# Fitting an antibody Fv to a BolA family protein

A phenylalanine lies on a β-strand of the target, a BolA family transcriptional regulator from Pseudomonadota, offering an aromatic surface beside a run of acidic residues. An antibody Fv was modelled against this site and altered one variant at a time. All structures and binding effects described here came from structure prediction, not from experiments.

Target: MKAVDIEARISAGLEGAQVSVETDDEHHYFVTVIWTGFEGMAPLARQRAVYATLGDAFATGAVHALALKTWTPDQAK

Starting Fv: VH: QVQLVESGGGVVQPGRSLRLSCAASGFTFSKKKMHWVRQAPGKGLEWVALIRRDGSEQYYADSVKGRFTISRDNSKNTVYLQVNTLRAEDTALYYCARKVLSYKEPPINVLDYWGQGTLVTVSS VL: QSVLTQPPSVSAAPGQMVTISCSGSSSLIYVLDASWYQHLPGTAPKLLIYDTNKRPSGIPDRFSGSKSGTSVTLGITGLQTGDEADYYCGTRGLSAKDWVFGGGTKLTVL

Backbone model:
């Protein structure tokens, strides 16, 4: 998948998030999400919320891996 | 053992062009994004351009967009910067740098190895 | 217009410690996973710190990184005359299609 397609799915699922996606091979992605909705979430819960936006992309092999950074706006400041 | 060696700098008049080269060794060049970064006299580091590992995408700083072209030849382990329509403000030491992007924990996104630079002087 | 702000200079005596701050705009760029670079005159820039606080192999532990509030900080203890250099913070942009450096900090060891 192209980086813009991954970004679009995450942005659609996490309304109001700032999303950055970088990839060299269109199968592995370095992803950063800054979202107020992460307030009160532990790291694993944040990861699950982001993964949920991608649907079956892992199962189909369109996405092999995400290196994921998740912040609230206050944590990113 | 990682080595990056820039060349092609020199003294030129405004409006002229140079082709800068960066020869790489000691790593799998075709798997790494490459960047150009410059430093004008008395100034800080300024990012100039980057190129995707397969050469398919290139991005530029606004200050050089439309005048500079980054390219690479993976068979020669070399990244290039074509610097056209040179201006006095392009006078700088030009570095190439290797981008490392790791998708494993901890994720890495850095410019981890740099060359010594090649000097471009634009003098009228 | 710089999006990463560093003090223009810092100084301290040999054996002392110094810190160098780096902060970004919350509306344009965050200091997300900052890296620090040492630039000794006449040499290649050198990676000192990545992912805010991690050292590459070969970097002594007197170099450290931290994040506090809206900024990241490079710490240098046990200052040596050879540490006299320019220091830059750097990060990727949010678009992932560029790179950004701070304005740089000149360290003088007196």
């Amino acid at each position: 998948m192209k980086a813009v397609d991954i970004e679009a799915r995450i942005s659609a699922g996490l309304e109001g998030a700032q999303v950055s996606v970088e990839t060299d091979d269109e199968h592995h992605y370095f992803v950063t999400v800054i979202w107020t909705g992460f307030e009160g979430m532990a790291p694993l819960a944040r990861q699950r919320a982001v993964y949920a936006t991608l649907g079956d992309a892992f199962a189909t092999g369109a996405v092999h891996a995400l290196a994921l950074k998740t912040w609230t706006p206050d944590q990113a400041k | 053992q990682v080595q990056l060696v820039e060349s092609g700098g020199g003294v030129v008049q405004p409006g002229r062009s140079l082709r800068l080269s960066c020869a790489a060794s000691g790593f799998t060049f075709s798997k790494k994004k490459m960047h150009w970064v410059r430093q004008a006299p008395g100034k800080g580091l300024e990012w100039v351009a980057l190129i995707r590992r397969d050469g398919s995408e290139q991005y530029y700083a606004d200050s050089v967009k439309g005048r500079f072209t980054i390219s690479r030849d993976n068979s020669k382990n070399t990244v290039y910067l074509q610097v056209n329509t040179l201006r006095a403000e392009d006078t700088a030491l030009y570095y190439c740098a290797r981008k490392v992007l790791s998708y494993k924990e901890p994720p890495i996104n850095v410019l981890d190895y740099w060359g010594q630079g090649t000097l471009v002087t634009v003098s009228s | 217009q710089s999006v990463l702000t560093q003090p223009p200079s810092v100084s301290a005596a040999p054996g002392q410690m110094v810190t160098i701050s780096c902060s970004g705009s919350s509306s344009l760029i965050y200091v997300l996973d900052a890296s620090w670079y040492q630039h000794l005159p006449g040499t290649a820039p050198k990676l000192l710190i990545y992912d805010t606080n991690k050292r590459p192999s070969g970097i002594p532990d007197r170099f450290s990184g931290s994040k506090s509030g809206t900024s990241v900080t490079l710490g240098i203890t046990g200052l040596q005359t050879g540490d006299e250099a320019d220091y830059y913070c750097g990060t990727r942009g949010l678009s992932a299609k560029d790179w950004v450096f701070g304005g740089g900090t000149k360290l003088t060891v007196l």

Heavy- and light-chain residues carry the prefixes H: and L:, and target residues have none. Numbering runs sequentially along each chain.

In the starting design, the heavy chain faced Glu22, Asp24 and Glu26 and laid CDR-H3 over Phe30. The light chain reached Gln18, Lys69, Trp71 and the C-terminus. This design was the first lead, and each variant was built from and compared with the current lead.

## 1. L:L32A + L:L94F

This pair was expected to enhance affinity and became the current lead. In CDR-L3, L:Leu94 had offered only a backbone hydrogen bond to Ser20. Phenylalanine kept it and spread across Gln18, Val19, Ser20, Thr32 and Ile34. In CDR-L1, L:Ala32 retained the Trp71 contact and added Ala76. The broader packing plausibly outweighed lost heavy-chain salt bridges to Asp24 and Glu26, although neither substitution was tested alone.

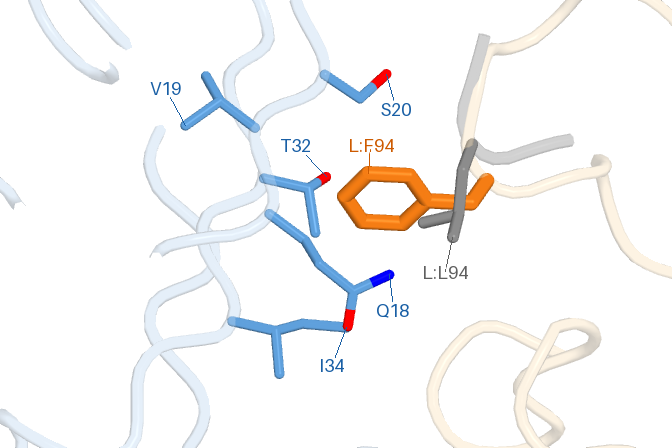
L:L94F beside Gln18, Val19, Ser20, Thr32 and Ile34, with the old side chain gray, the new one orange and target residues blue. Here and below, any dashes link polar atoms that lie close in one sampled model; the discussion ignores those that don't recur across predictions.

## 2. H:R53Y

The modelled interaction got stronger, and H:R53Y was kept. In CDR-H2, arginine had packed against Asp24 and hydrogen-bonded to its backbone. Tyrosine preserved only the packing, while neighbouring H:Arg52 recovered its salt bridge to Glu26. Removing one of two adjacent arginines may have let the other settle.

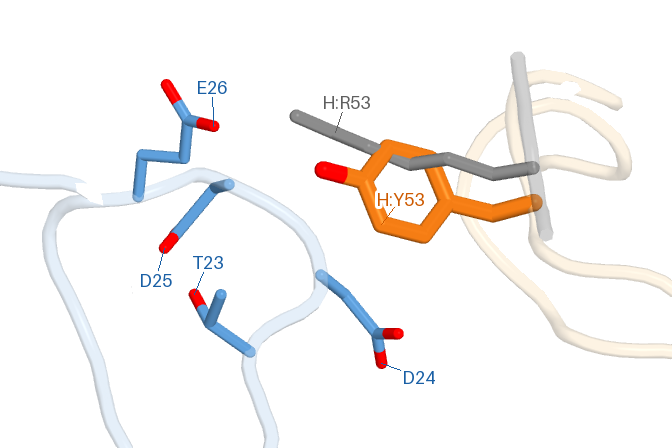
H:R53Y with Thr23, Asp24, Asp25 and Glu26.

## 3. H:R52Y + L:L28N

Predicted affinity rose, and both substitutions were carried forward. H:Tyr52 gave up the Glu26 salt bridge and found no lasting partner, while position L:28 in CDR-L1 had none before or after. H:Lys33 in CDR-H1 regained its salt bridge to Asp24. These contacts did not clearly explain the gain, but the Glu26 pairing appeared dispensable.

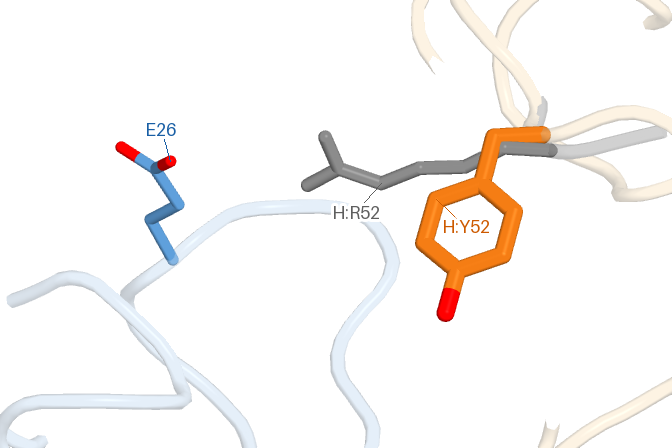
H:R52Y near Glu26.

## 4. H:Y103G + L:S27Y

With these substitutions the modelled interaction became much weaker, so the current lead stood. H:Tyr103 in CDR-H3 had hydrogen-bonded to the Asp24 backbone and packed against His28 and Tyr29, whereas glycine merely grazed Phe30. L:Tyr27 in CDR-L1 turned a faint Gln18 contact into packing on Gln18, Ile34 and Ala76. However, the Fv shifted and H:Lys33 lost its salt bridges. Either the missing ring or the added one could have displaced it.

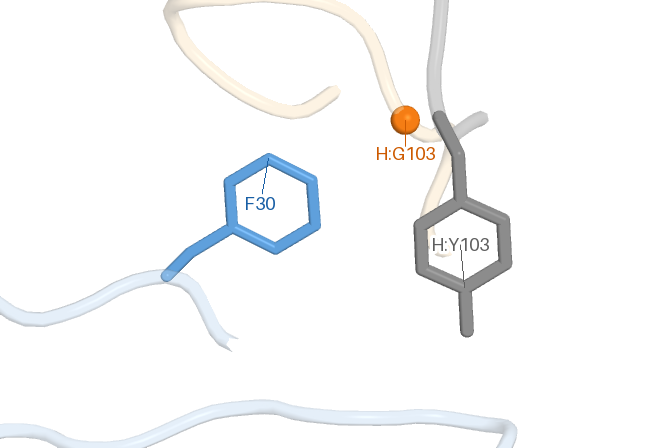
H:Y103G near Phe30, with the previous binder overlaid on the new pose.

## 5. L:R92T

L:R92T was expected to reduce affinity sharply and was discarded. The CDR-L3 arginine had hydrogen-bonded to Thr32, which the much shorter threonine probably could not reach. The variant could not be placed reliably on the target, so its contacts remained uncertain.

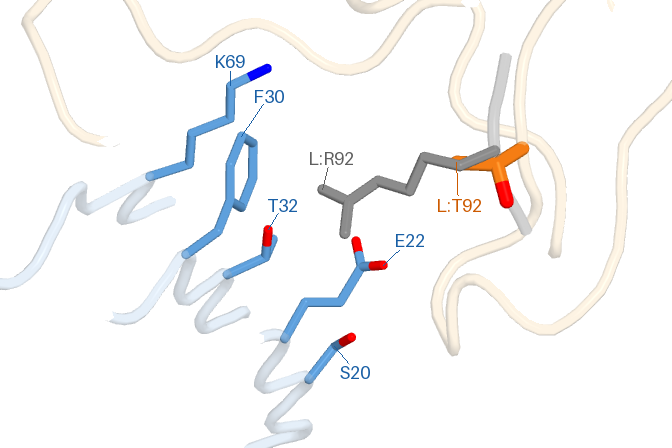
L:R92T with Ser20, Glu22, Phe30, Thr32 and Lys69.

## 6. L:D33S

Serine here made the modelled interaction far weaker and was not kept. L:Asp33 in CDR-L1 had packed against Lys69 and Trp71 and formed a salt bridge with the lysine. Serine held neither residue, the Fv moved, and L:Tyr30 lost Gln18 and Ile34. The aspartate may therefore have helped position the whole loop.

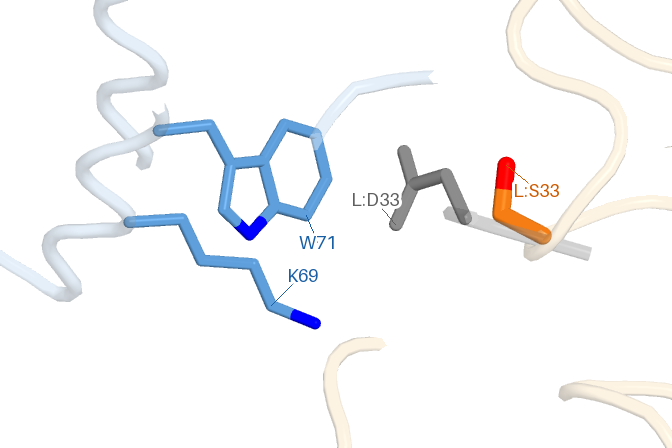
L:D33S beside Lys69 and Trp71.

## 7. H:L101Q + H:N109D

A large loss of predicted affinity ruled out this CDR-H3 pair. H:Leu101 had packed on Glu22 and Phe30, but glutamine retained only Phe30. H:Asn109 had hydrogen-bonded to Glu22 and packed on Phe30, while aspartate lost the bond and scarcely met the ring. The salt bridge from H:Lys99 to Glu22 also disappeared. Replacing an amide donor with a carboxylate beside Glu22 plausibly caused repulsion, though the glutamine may have contributed.

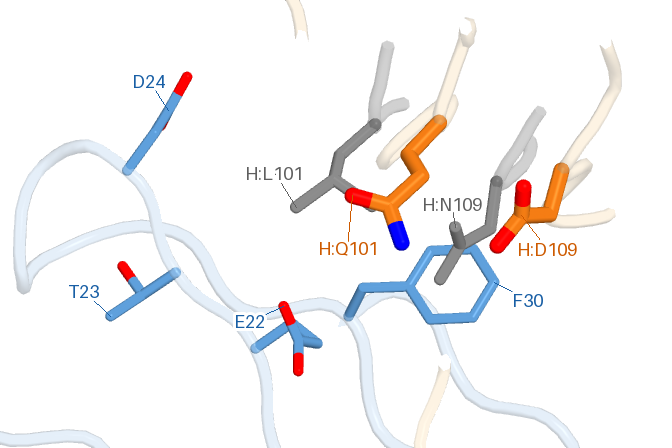
H:L101Q + H:N109D with Glu22, Thr23, Asp24 and Phe30.

## 8. H:K31R

Predicted affinity was essentially unchanged, and the current lead was retained. The CDR-H1 lysine had only brushed Asp24, whereas arginine formed a salt bridge with Asp25. An ion pair at the edge of an interface often gains little, because water already solvates both charges well.

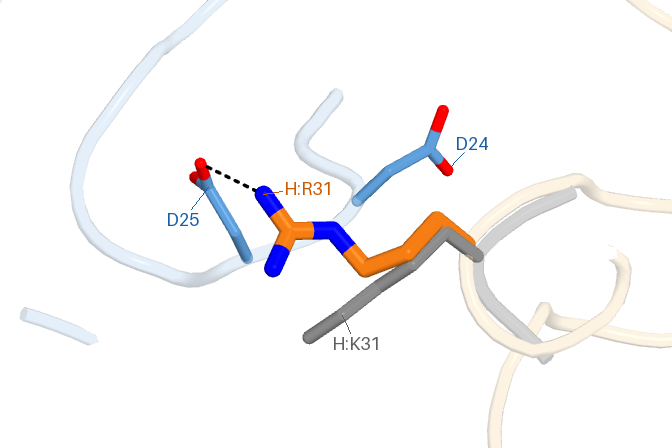
H:K31R beside Asp24 and Asp25.

## 9. L:D33G

The modelled interaction weakened greatly, and glycine was rejected. As with serine, the contacts with Lys69 and Trp71 vanished, the Fv shifted, and L:Tyr30 left Gln18 and Ile34. The matching results suggested that a small neutral residue could not supply the support that aspartate gave.

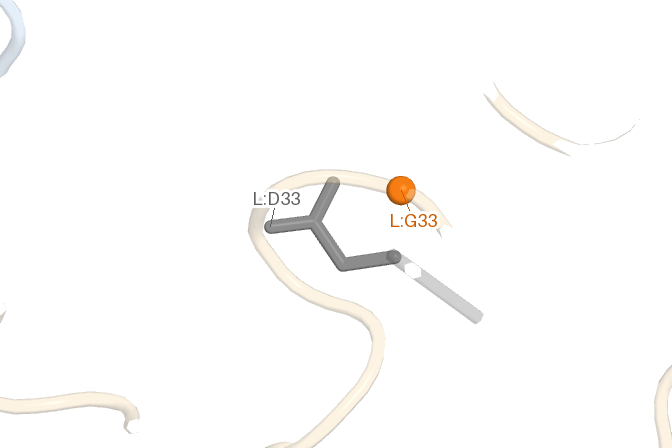
L:D33G, with the previous binder overlaid on the new pose and no target residue close enough to draw.

## 10. H:N109Y

This substitution was expected to reduce affinity markedly and was dropped. Like asparagine, tyrosine hydrogen-bonded to Glu22 and packed on Phe30, and it added packing against Glu22. Elsewhere, H:Lys33 lost its Asp24 salt bridge and L:Tyr30 its Gln18 hydrogen bond. The larger ring may have satisfied its immediate neighbours while disturbing the wider fit.

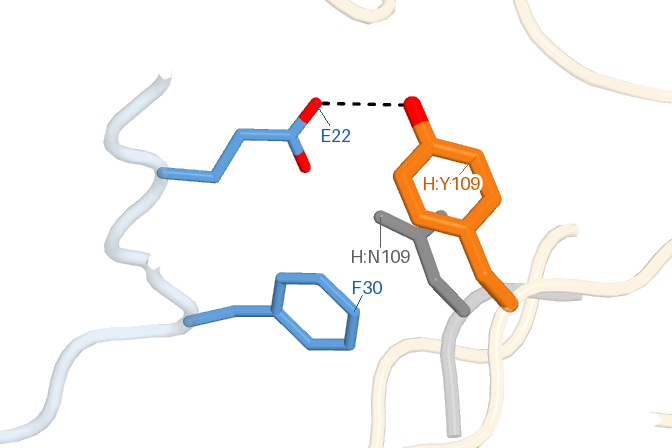
H:N109Y beside Glu22 and Phe30.

## 11. L:V31I

Isoleucine strengthened the modelled interaction and joined the current lead. In CDR-L1, valine had lightly touched Ala76 and Lys77, while the new residue made a backbone-to-backbone hydrogen bond with Ala76. The side chain could not form that bond itself, so it probably helped by reseating the loop. L:Asp33 lost its Lys69 salt bridge, suggesting that its value went beyond that ion pair.

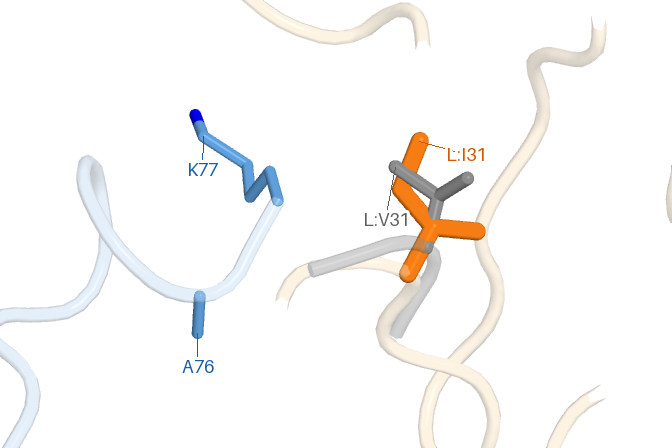
L:V31I beside Ala76 and Lys77.

## 12. H:V110T + L:S95Q

Together these were expected to enhance affinity, and both were adopted. Position H:110 in CDR-H3 made no persistent target contact with either residue. In CDR-L3, serine had also lacked a partner, but the longer glutamine hydrogen-bonded to the Val19 backbone. Framework residue L:Lys67 gained a bond to the Gln75 backbone, and H:Leu101 packed on Asp24. The glutamine offered the more direct explanation, but its effect was not isolated.

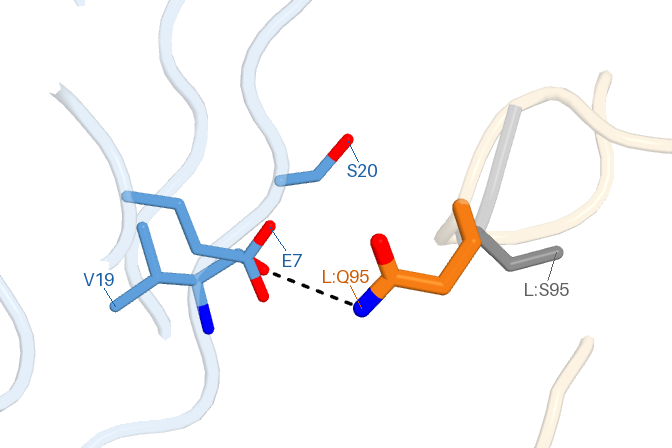
L:S95Q with Glu7, Val19 and Ser20.

## 13. H:Y103K

The modelled interaction was much weaker with lysine, so tyrosine stayed. Lysine still lay against His28 and Tyr29 and reached Ala67, but it lost the Phe30 packing and the hydrogen bond to the Asp24 backbone. A flexible, charged chain apparently could not replace a flat ring tipped with a hydroxyl, even near an acidic loop.

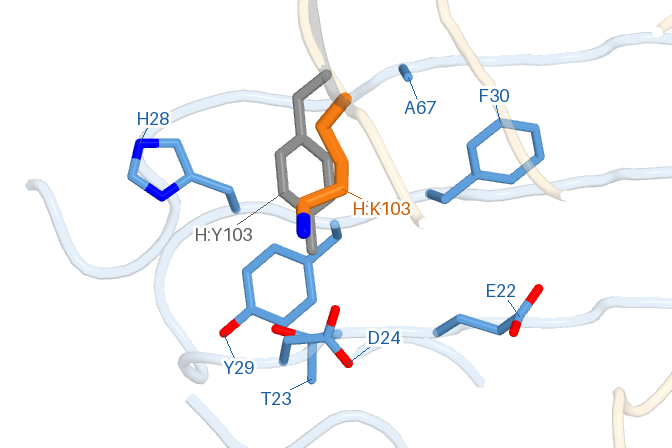
H:Y103K with Glu22, Thr23, Asp24, His28, Tyr29, Phe30 and Ala67.

## 14. H:K33N + L:Y30A

Predicted affinity fell steeply, and neither substitution was retained. H:Asn33 exchanged the Glu22 salt bridge for a hydrogen bond to the Thr23 backbone. L:Tyr30 had bonded to Gln18 and packed on Ile34 and Ala76, whereas alanine touched only Trp71. Both chains gave up established contacts, so the loss could not be assigned to either.

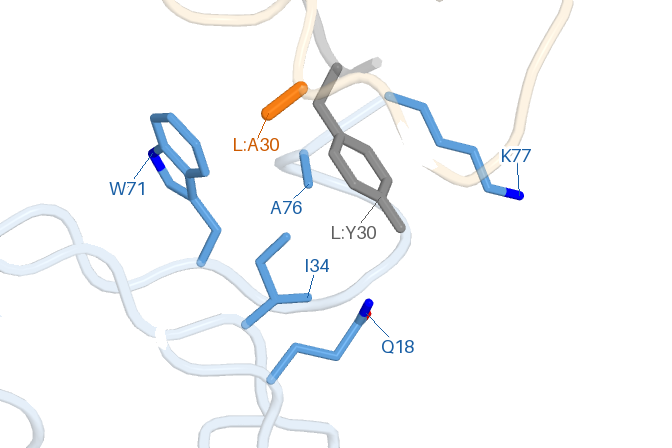
L:Y30A with Gln18, Ile34, Trp71, Ala76 and Lys77.

## 15. H:Y103L + H:N109F

This pair, too, was expected to reduce affinity substantially and was set aside. H:Leu103 packed on His28 and Phe30 but lost Tyr29 and the Asp24 backbone bond. H:Phe109 packed on Glu22, Phe30 and Lys69 but could not hydrogen-bond to the glutamate. H:Pro106 and H:Pro107 gained contacts around Lys69, yet nonpolar packing seemed a poor replacement for the lost polar interactions.

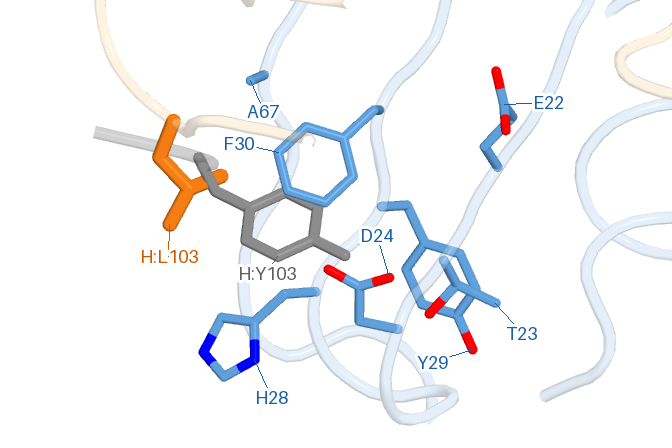
H:Y103L with Glu22, Thr23, Asp24, His28, Tyr29, Phe30 and Ala67.

## 16. H:L101N + L:Q95N

The two asparagines left the modelled interaction far weaker, and the current lead remained. H:Leu101 had spanned Glu22, Thr23, Asp24 and Phe30, but asparagine kept only Asp24. L:Asn95, one methylene shorter than glutamine, lost the Val19 bond and only skimmed Ser20. The Fv shifted, and H:Tyr103 lost its hold on Asp24, Tyr29 and Phe30. Leucine may have braced CDR-H3, although it was never changed alone.

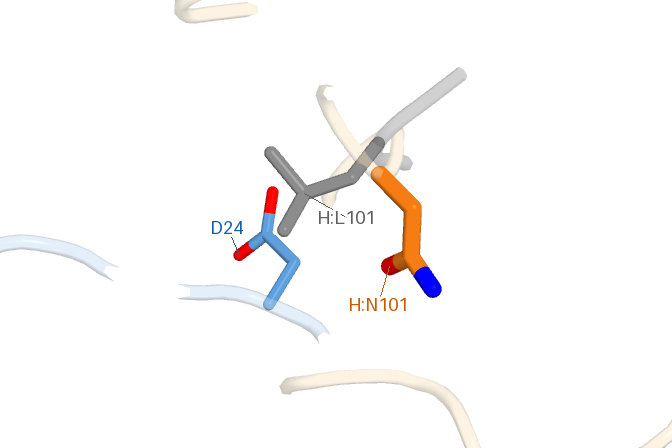
H:L101N near Asp24, with the previous binder overlaid on the new pose.

## 17. H:Y53N

Asparagine made no appreciable difference to predicted affinity and was not adopted. It replaced tyrosine's packing on Asp24 with a hydrogen bond to that residue's backbone, while H:Leu101 lost its Asp24 contact. The position seemed to accept either neutral residue, so the earlier gain over arginine probably did not require an aromatic ring.

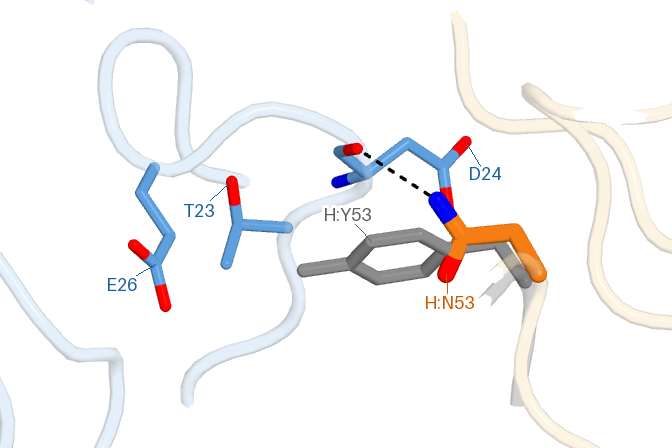
H:Y53N with Thr23, Asp24 and Glu26.

## The final design

Variant 12 was the best overall, with a confidently modelled interface and a predicted interaction far stronger than at the start. It carried H:R52Y + H:R53Y + H:V110T + L:L28N + L:V31I + L:L32A + L:L94F + L:S95Q.

Final Fv: VH: QVQLVESGGGVVQPGRSLRLSCAASGFTFSKKKMHWVRQAPGKGLEWVALIYYDGSEQYYADSVKGRFTISRDNSKNTVYLQVNTLRAEDTALYYCARKVLSYKEPPINTLDYWGQGTLVTVSS VL: QSVLTQPPSVSAAPGQMVTISCSGSSSNIYIADASWYQHLPGTAPKLLIYDTNKRPSGIPDRFSGSKSGTSVTLGITGLQTGDEADYYCGTRGFQAKDWVFGGGTKLTVL

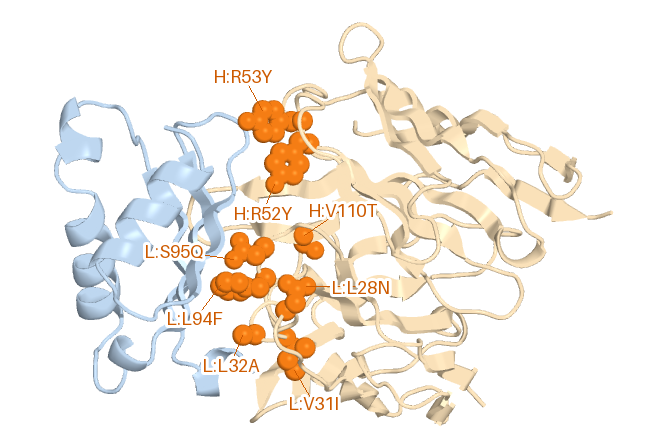
The final complex, with the target pale blue, the binder pale orange and side chains that differ from the start as orange spheres.

## What this target wants from a binder

Around Phe30 and Glu22, the predictions favored keeping the original residues. These were an aromatic hydrogen-bond donor at H:103, a compact neutral amide at H:109 and, less certainly, a nonpolar leucine at H:101. Lysines at H:33 and H:99 complemented Glu22, whereas salt bridges to Asp25 and Glu26 appeared optional.

On the light chain, they favored arginine at L:92 for Thr32, aspartate at L:33 beside Trp71, and isoleucine at L:31 against the C-terminus. Evidence from paired substitutions also supported tyrosine at L:30, alanine at L:32, an aromatic ring at L:94 across the strands, and a glutamine at L:95 long enough to reach the Val19 backbone.

The predictions argued against shortening L:92 or L:33, removing the H:103 tyrosine, and placing a bulky ring or probably a negative charge at H:109. New local contacts often failed to compensate when the surrounding interface was disturbed.